Biochemist: A tryptophan on one of the target's helices stands out, surrounded by acidic side chains. What are the two partners?

Structural biologist: The target is a DsrE/DsrF/TusD sulfur relay family protein from Undibacterium umbellatum, and the binder is a nanobody. Every structure and binding outcome here comes from computer models of the pair, not from measurement.

Biochemist: The target sequence is: MNALFILNAAPYGSELTYNGLRLAAALAKRQHNHVRVYLMGDAVNTANAHQKQLANHANLLPLLQELMGDVSGQVAACGSCMDVRGLQAEDMLGGIHRGTLEELADWSEWADKFMVF

The starting nanobody, numbered sequentially rather than by an antibody scheme, is: EVQLQESGGGLVQAGGSLRLSCAASGRTFSILAMGWFRQAPGKEREFVAEIWLRSGITYYADSVKGRFTISRDNAKNTVYLQMNSLKPEDTAVYYCAAIDRNYGSYAYWGQGTQVTVSS

Folding the sequences together gives this model.
Amino acid sequence: MNALFILNAAPYGSELTYNGLRLAAALAKRQHNHVRVYLMGDAVNTANAHQKQLANHANLLPLLQELMGDVSGQVAACGSCMDVRGLQAEDMLGGIHRGTLEELADWSEWADKFMVF
Amino acid sequence: EVQLQESGGGLVQAGGSLRLSCAASGRTFSILAMGWFRQAPGKEREFVAEIWLRSGITYYADSVKGRFTISRDNAKNTVYLQMNSLKPEDTAVYYCAAIDRNYGSYAYWGQGTQVTVSS
């Protein structure tokens, strides 16, 4: 199964991106499943490598790391969404790249199922 | 139903260049992306480069960025890997592979072509 996760929600103050990532990780562990994650809107903040971990807060970075396995480009962040938030490619967790709408269209044609959070 | 044939491998001195080709035949209309992987003796196969055929969007492994260029000729159902500034660590068997609409990952693989970079 080819699954595309489009995540919009902020990583903090909502469980939507957290639940999207943990479902993506669970699906990716099953044989014959292939998972891609596209971060849009406030969800691009999930991939900011400069975030500081606070005590008693969920850390979503391990879930992202799990999805980035040995195939680079399995997680992308919307480039215009990064721009409007002042994020550059250098600010992002390694293995997550600046994506475009054309790339999202490619991944949407690849997907058998896609889910928006 | 899709067959991939690599060509262009060989022996080259460090700093040199090679161009690999991969021709696809059969039911090629279902191919979404094509790419290159490589495997050195005793190592796991690793991703090198990928191109999405409709958009032309490309992806590269960090180890080859700036030195290798993947390109396509959709009319010939062929992708190319231009390898410049070759290093001994680029020595490997290079495999062409294709992502098919009906499968989630690289479903079709070529037989491979040897690239040897001497010092």
């Amino acid at each position: 199964m080819n699954a595309l996760f489009i995540l919009n929600a902020a990583p903090y103050g909502s469980e939507l991106t957290y639940n999207g990532l943990r479902l993506a990780a669970a699906l990716a562990k099953r044989q014959h499943n292939h998972v891609r994650v596209y971060l849009m809107g406030d969800a691009v903040n999930t991939a900011n490598a400069h975030q500081k971990q606070l005590a008693n807060h969920a850390n979503l970075l391990p879930l992202l790391q799990e999805l980035m396995g040995d195939v680079s480009g399995q997680v992308a962040a919307c480039g215009s969404c990064m721009d409007v938030r002042g994020l550059q490619a250098e600010d992002m967790l390694g293995g997550i790249h600046r994506g475009t709408l054309e790339e999202l269209a490619d991944w949407s044609e690849w997907a058998d199922k896609f889910m928006v959070f | 139903e899709v067959q991939l044939q690599e060509s262009g491998g060989g022996l080259v001195q460090a700093g040199g260049s090679l161009r690999l080709s991969c021709a696809a035949s059969g039911r090629t209309f279902s191919i979404l992306a094509m790419g290159w992987f490589r495997q050195a003796p005793g190592k796991e196969r690793e991703f090198v480069a990928e191109i999405w055929l409709r958009s032309g969007i490309t992806y590269y492994a960090d180890s080859v960025k700036g030195r290798f260029t993947i390109s396509r000729d959709n009319a010939k159902n062929t992708v190319y890997l231009q390898m410049n500034s070759l290093k001994p660590e680029d020595t490997a068997v290079y495999y062409c592979a294709a992502i098919d609409r009906n499968y989630g990952s690289y479903a079709y693989w070529g037989q491979g072509t040897q690239v040897t970079v001497s010092s």

The first round changes the binder's isoleucine 57 to lysine. What does Ile57 touch?

Structural biologist: It sits in CDR2, against the target's Glu102 and Glu103. The variant ranks far lower, with no reliable placement on the target. Lysine looks complementary to glutamates, but packing may matter more here than charge.

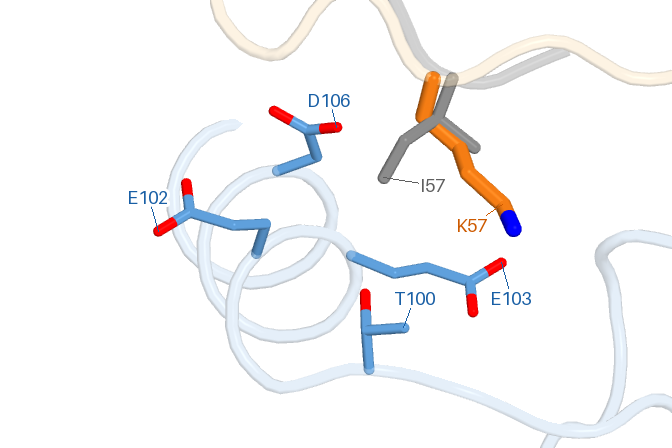
Isoleucine 57 to lysine near target Glu102 and Glu103, with the old side chain gray, the new one orange and target residues blue. Only one of the repeated predictions is pictured each time, with dashes for its possible hydrogen bonds; only those that persist from model to model count as bonds in the text.

Biochemist: What about tryptophan 52 to methionine, serine 55 to lysine and isoleucine 99 to tryptophan?

Structural biologist: In CDR2, Trp52 packs against target Arg36, Asp106, Trp107 and that prominent tryptophan, Trp110, while Ser55 hydrogen-bonds to Asp106. Ile99, in CDR3, grazes Arg36 and Trp110. Predicted binding is weaker, and the docking uncertain. Losing the ring or the hydroxyl could be responsible, as could crowding at 99.

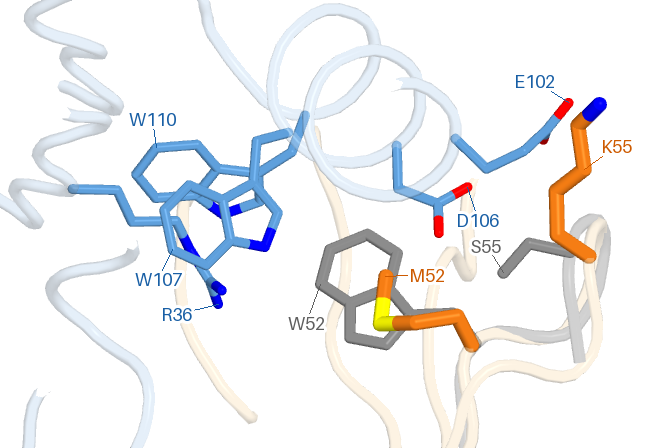
Tryptophan 52 to methionine and serine 55 to lysine, overlaid on the earlier pose near target Asp106 and Trp110.

Biochemist: And serine 55 to arginine, isoleucine 57 to phenylalanine and tyrosine 59 to phenylalanine?

Structural biologist: Ser55 and Ile57 lie along the target's acidic helix. Tyr59, also in CDR2, rests on target His97 and Glu103 and hydrogen-bonds to the latter. Predicted affinity falls sharply, and no convincing complex emerges. Removing both hydroxyls while adding bulk probably spoils the fit.

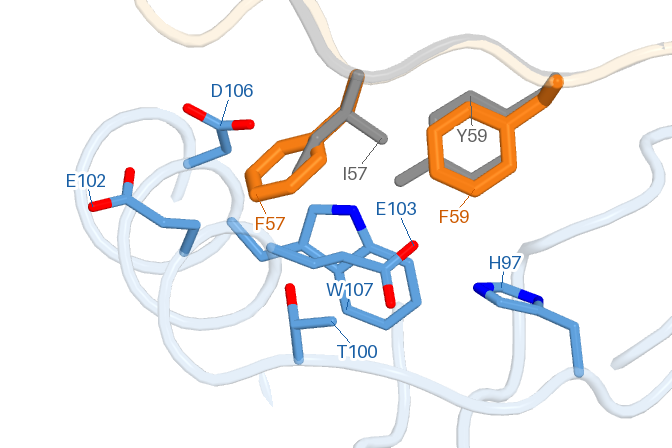
Tyrosine 59 to phenylalanine and isoleucine 57 to phenylalanine, overlaid on the earlier pose near target His97 and Glu103.

Biochemist: Next, serine 55 to alanine with glycine 104 to glutamine?

Structural biologist: Ser55 bonds to target Asp106, and the backbone of Gly104 in CDR3 bonds to target Asn2 and Trp110. This ranks much lower, without a dependable pose. Alanine cannot keep serine's hydrogen bond, and glutamine may obstruct the close approach glycine allows.

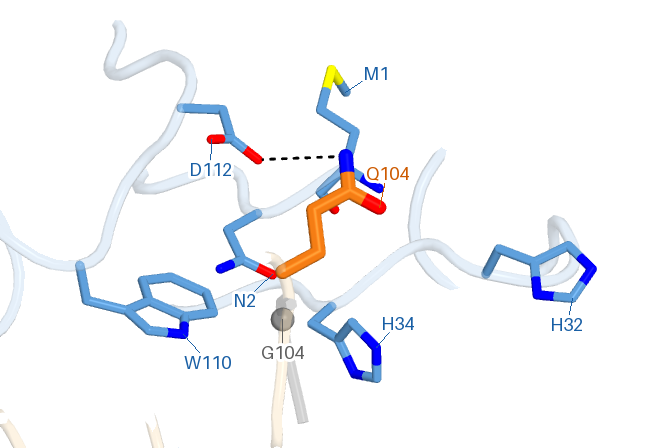
Glycine 104 to glutamine near target Asn2 and Trp110.

Biochemist: How about tryptophan 52 to leucine, arginine 54 to alanine and glycine 104 to asparagine?

Structural biologist: Besides Trp52's packing and Gly104's backbone bonds, this involves the salt bridge from Arg54 in CDR2 to target Glu109. Predicted binding is far weaker, with the nanobody's position unresolved. A ring, a charge and a flexible backbone go together, so the cause is unclear.

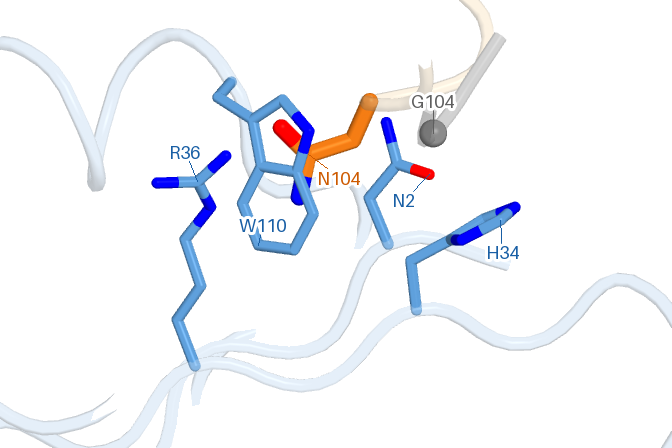
Glycine 104 to asparagine, overlaid on the earlier pose near target Asn2 and Trp110.

Biochemist: Then tryptophan 52 to phenylalanine, isoleucine 99 to valine and arginine 101 to lysine?

Structural biologist: Trp52 lies against the target's tryptophans, Ile99 is marginal, and Arg101 in CDR3 just reaches target Asn2 and Glu109. The variant ranks higher and becomes the incumbent. Phe52 keeps Trp52's partners, Val99 brushes Asn2 and Trp110, and Lys101 has no lasting contact.

The pose also shifts. The binder's Glu50 gains a salt bridge to target Arg36, Ser55 packs on Glu102, and Leu32 trades Trp110 for Glu109, while Ile57 leaves Glu102 and Tyr59 leaves His97. Smaller side chains may permit better seating, though no single change can take the credit.

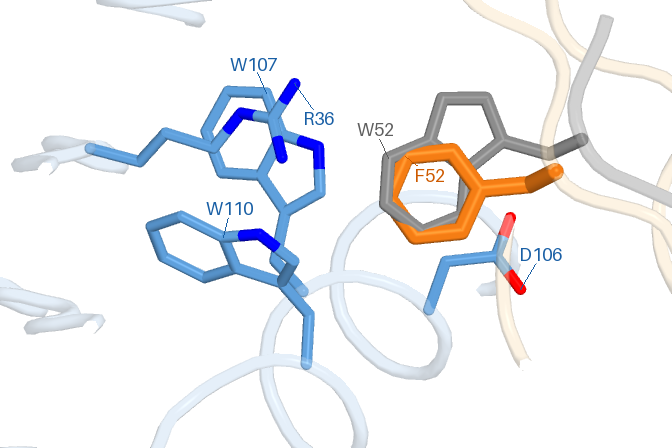
Tryptophan 52 to phenylalanine among target Arg36, Asp106, Trp107 and Trp110.

Biochemist: From there, phenylalanine 52 to asparagine, serine 55 to lysine and isoleucine 57 to serine?

Structural biologist: Phe52 covers the tryptophan patch, Ser55 meets target Glu102 and Asp106, and Ile57 leans on Glu103. Predicted affinity falls a long way, leaving no trustworthy pose. Small polar replacements at 52 and 57 probably give up too much packing.

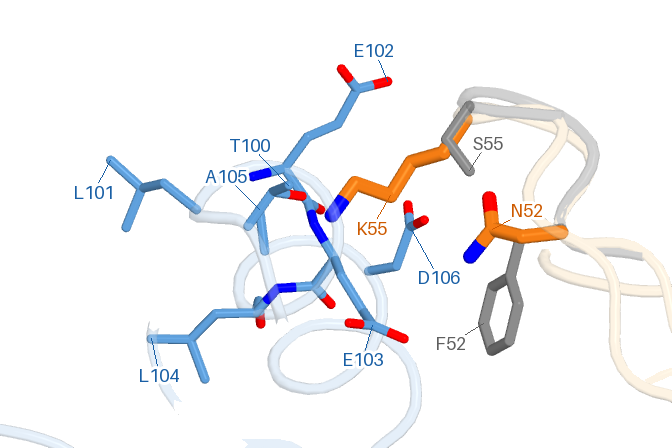
Serine 55 to lysine and phenylalanine 52 to asparagine, overlaid on the earlier pose near target Glu102 and Asp106.

Biochemist: What about phenylalanine 52 to lysine alone?

Structural biologist: The ring touches target Arg36, Asp106, Trp107 and Trp110. With lysine, the design ranks far lower and cannot be placed reliably. This isolates position 52, where a flexible cation beside Arg36 seems a poor substitute for a flat hydrophobic face.

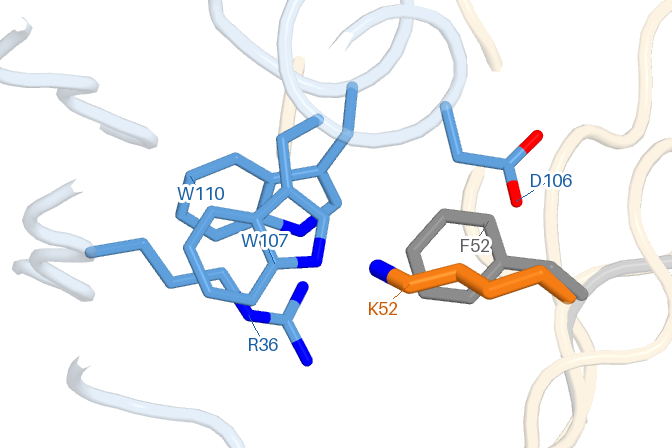
Phenylalanine 52 to lysine, overlaid on the earlier pose near target Arg36, Trp107 and Trp110.

Biochemist: And serine 55 to glycine, isoleucine 57 to leucine and tyrosine 59 to asparagine?

Structural biologist: Ser55 and Ile57 still line the acidic helix. Tyr59 now packs on target Ser72, Gly73 and Trp107 and hydrogen-bonds to Glu103 and Trp107. Predicted binding is much weaker, and the arrangement uncertain. Asparagine probably lacks tyrosine's reach, and glycine has no hydroxyl for Asp106.

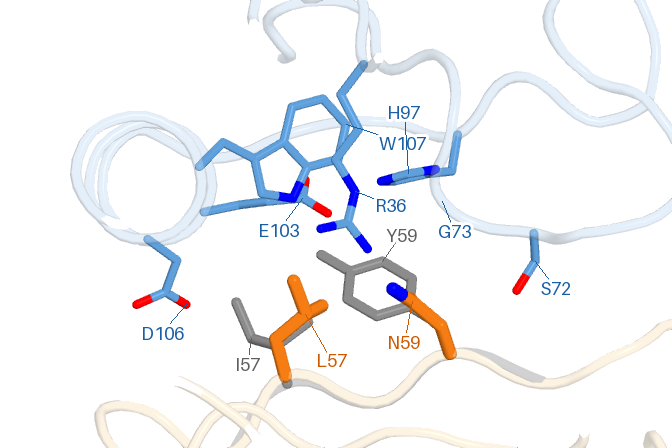
Tyrosine 59 to asparagine and isoleucine 57 to leucine, overlaid on the earlier pose near target Glu103 and Trp107.

Biochemist: Next, isoleucine 57 to proline with glycine 104 to leucine?

Structural biologist: Ile57 packs on target Glu103, and Gly104 now only skims Asn2 and Asp112. The pair ranks far lower, with no settled docking. Proline may distort CDR2, or leucine may not fit the CDR3 turn.

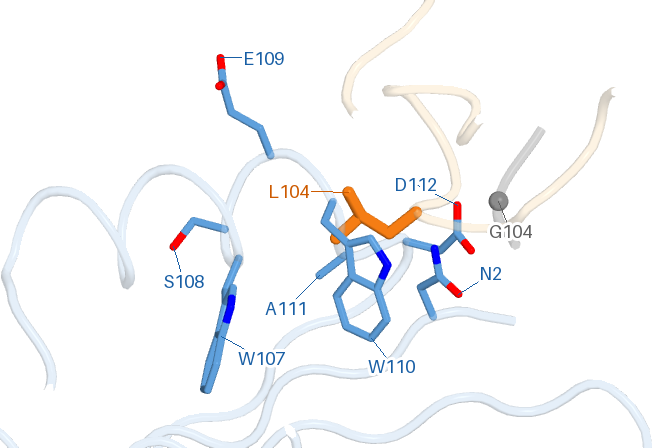
Glycine 104 to leucine, overlaid on the earlier pose near target Asn2 and Asp112.

Biochemist: What does serine 105 to isoleucine do?

Structural biologist: Ser105, in CDR3, makes glancing contact with target Asn2. Predicted affinity falls. Ile105 only grazes Met1, Asn2 and His34, and the binder's Tyr59 loses its packing on Ser72. The branched side chain seems to add bulk without finding a pocket.

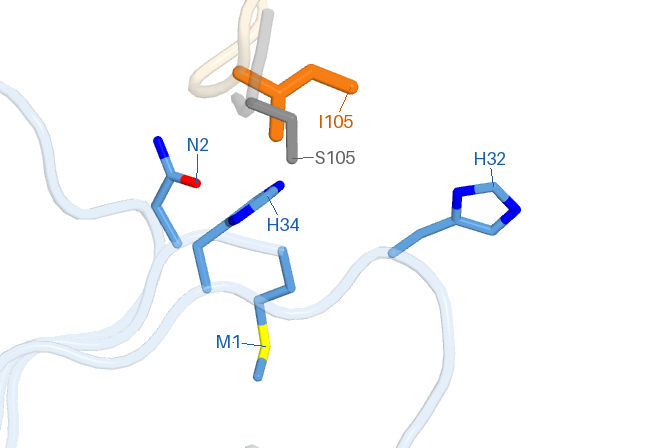
Serine 105 to isoleucine near target Met1, Asn2 and His34.

Biochemist: And serine 105 to glycine?

Structural biologist: Again the serine offers only that light touch on target Asn2. Predicted binding is stronger, making this the incumbent. Gly105's backbone hydrogen-bonds to target Asp112, the binder's Phe37 and Tyr106 pack on His34, and Val99 packs on Trp110, although Tyr59 and Tyr60 lose contacts with Ser72. Removing the side chain probably lets CDR3 settle closer.

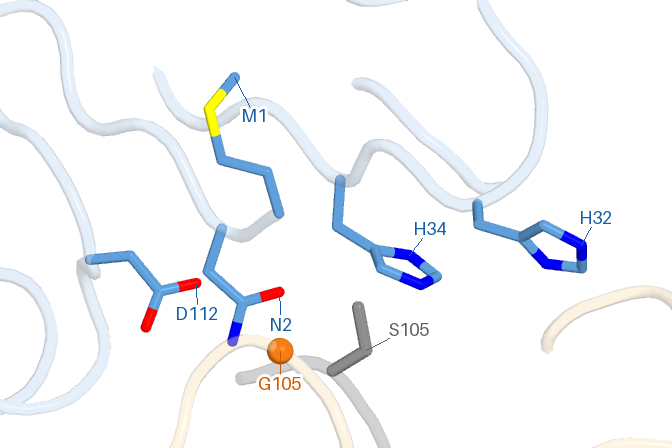
Serine 105 to glycine near target His34 and Asp112.

Biochemist: Now valine 99 to isoleucine, lysine 101 to arginine and glycine 105 to asparagine?

Structural biologist: Val99 rests on target Trp110, Lys101 has no regular partner, and Gly105 bonds to Asp112. This ranks lower. Ile99 keeps Trp110, Arg101 and Arg54 form salt bridges to Glu109, and Asn105 packs on and bonds to His34. However, the binder's Phe37 and Tyr106 lose His34, and Tyr106 loses a hydrogen bond to Trp110. Asparagine may displace aromatic contacts worth more than the new polar ones.

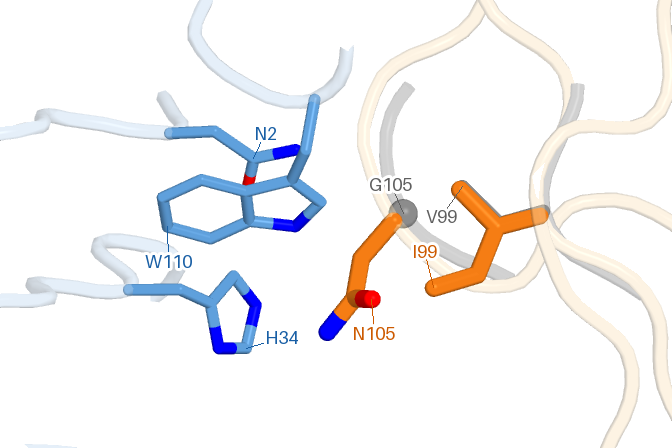
Glycine 105 to asparagine and valine 99 to isoleucine near target His34 and Trp110, with the old binder overlaid on the new pose.

Biochemist: In CDR1, isoleucine 31 to leucine with leucine 32 to isoleucine?

Structural biologist: Ile31 has no consistent target contact, and Leu32 packs on target Glu109. Predicted affinity rises, and this becomes the incumbent. Leu31 stays free and Ile32 keeps Glu109, so the contacts do not explain the gain.

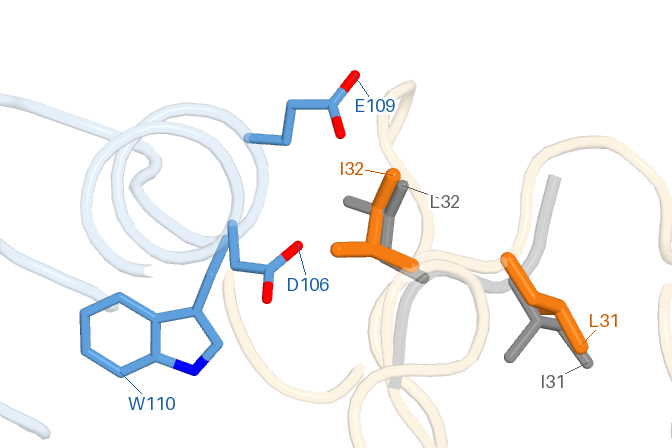
Leucine 32 to isoleucine and isoleucine 31 to leucine near target Glu109.

Biochemist: What about leucine 31 to isoleucine with phenylalanine 52 to tryptophan?

Structural biologist: Leu31 holds nothing steadily, while Phe52 sits on the target's tryptophan patch. The variant ranks far lower and has no credible pose. Both residues were in the starting design, so context matters: the shifted interface may no longer accommodate the larger ring, though position 31 could contribute.

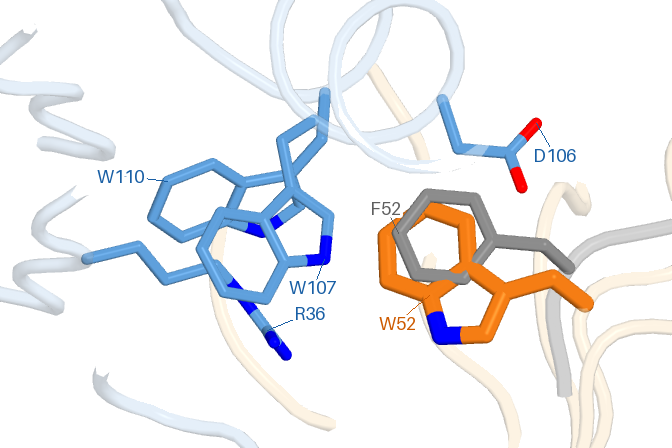
Phenylalanine 52 to tryptophan near target Arg36, Trp107 and Trp110.

Biochemist: Then isoleucine 57 to glutamine with tyrosine 103 to arginine?

Structural biologist: Ile57 packs on target Glu103, and the binder's Tyr103, in CDR3, brushes Asp112. Predicted binding is essentially unchanged, so the incumbent stays. Gln57 lightly touches Glu103 and Asp106, and Arg103 merely skims Asp112. Both positions appear to have some latitude, unless the effects cancel.

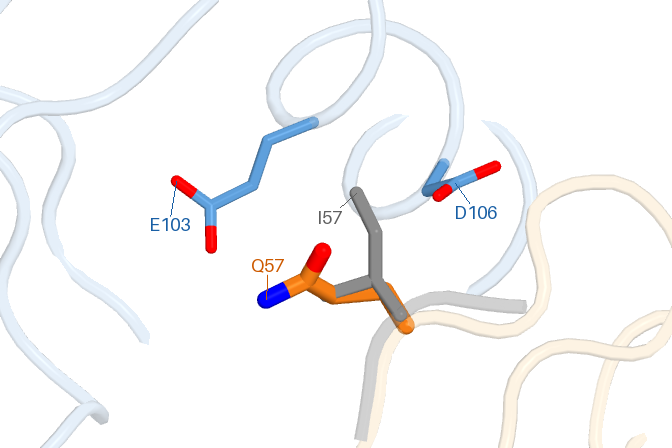
Isoleucine 57 to glutamine near target Glu103 and Asp106.

Biochemist: And isoleucine 32 to leucine with tyrosine 106 to leucine?

Structural biologist: Ile32 leans on target Glu109, while Tyr106 in CDR3 packs on His34 and hydrogen-bonds to Trp110. Predicted affinity falls. Leu32 keeps Glu109, but Leu106 hardly reaches His34. The binder's Phe37 also loses His34, and its Asp62 loses a bond to Ser72's backbone. The missing tyrosine is a plausible cause, although the change at 32 may share the blame.

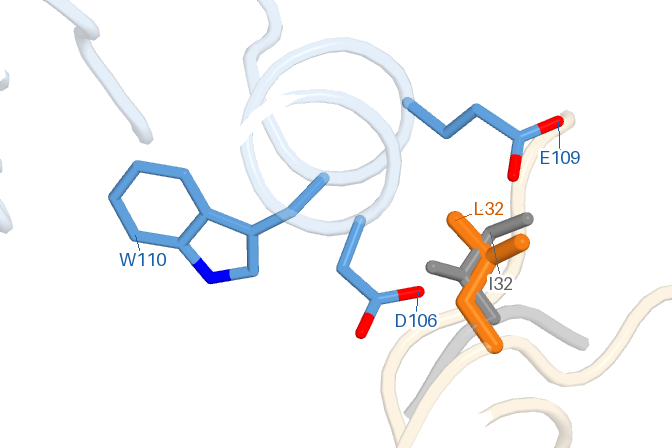
Isoleucine 32 to leucine near target Glu109 and Trp110.

Biochemist: What about glutamate 50 to tyrosine?

Structural biologist: Glu50, in CDR2, forms the salt bridge with target Arg36. Predicted binding is far weaker, with no well-defined complex. Tyrosine removes the countercharge and probably crowds the area.

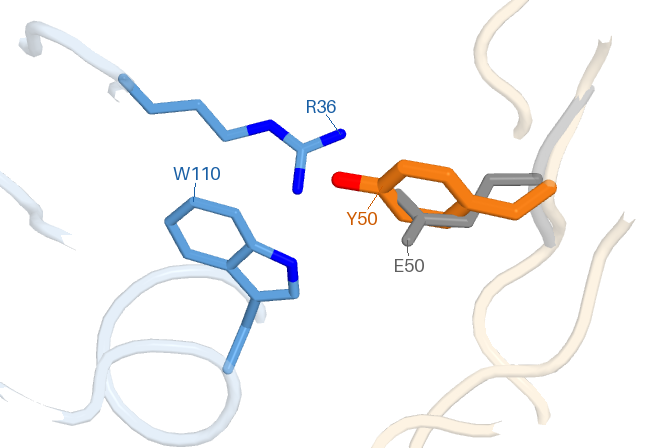
Glutamate 50 to tyrosine, overlaid on the earlier pose near target Arg36 and Trp110.

Biochemist: Which design is best overall?

Structural biologist: The incumbent carrying Leu31, Ile32, Phe52, Val99, Lys101 and Gly105. It ranks far higher than the start, and its modelled interface is confident. Its sequence is: EVQLQESGGGLVQAGGSLRLSCAASGRTFSLIAMGWFRQAPGKEREFVAEIFLRSGITYYADSVKGRFTISRDNAKNTVYLQMNSLKPEDTAVYYCAAVDKNYGGYAYWGQGTQVTVSS

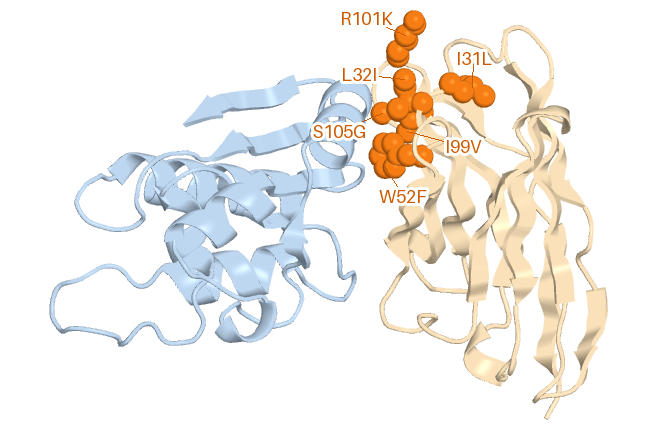
The whole final complex, with the target pale blue, the binder pale orange and side chains that differ from the start as orange spheres.

Biochemist: So what does this target want from a binder?

Structural biologist: The predictions favor a compact aromatic at binder position 52 against target Trp107 and Trp110, with an acid at 50 for Arg36. They favor glycine at 105, whose backbone reaches Asp112, with Tyr106 and framework Phe37 on His34. Hydroxyl-bearing Ser55 and Tyr59 suit the target's Asp106 and Glu103, while aliphatic residues at 32 and 99 pack on Glu109 and Trp110. The binder's framework Phe47, Asp62 and Lys65 hold the target loop from Asp70 to Ser72.

The predictions argue against lysine at 52 or 57, tyrosine at 50 and bulk at 105. Replacing Ser55 or Gly104 also looks risky, though neither is changed alone. Despite the target's acidic helix, the models favor close fit over added positive charge.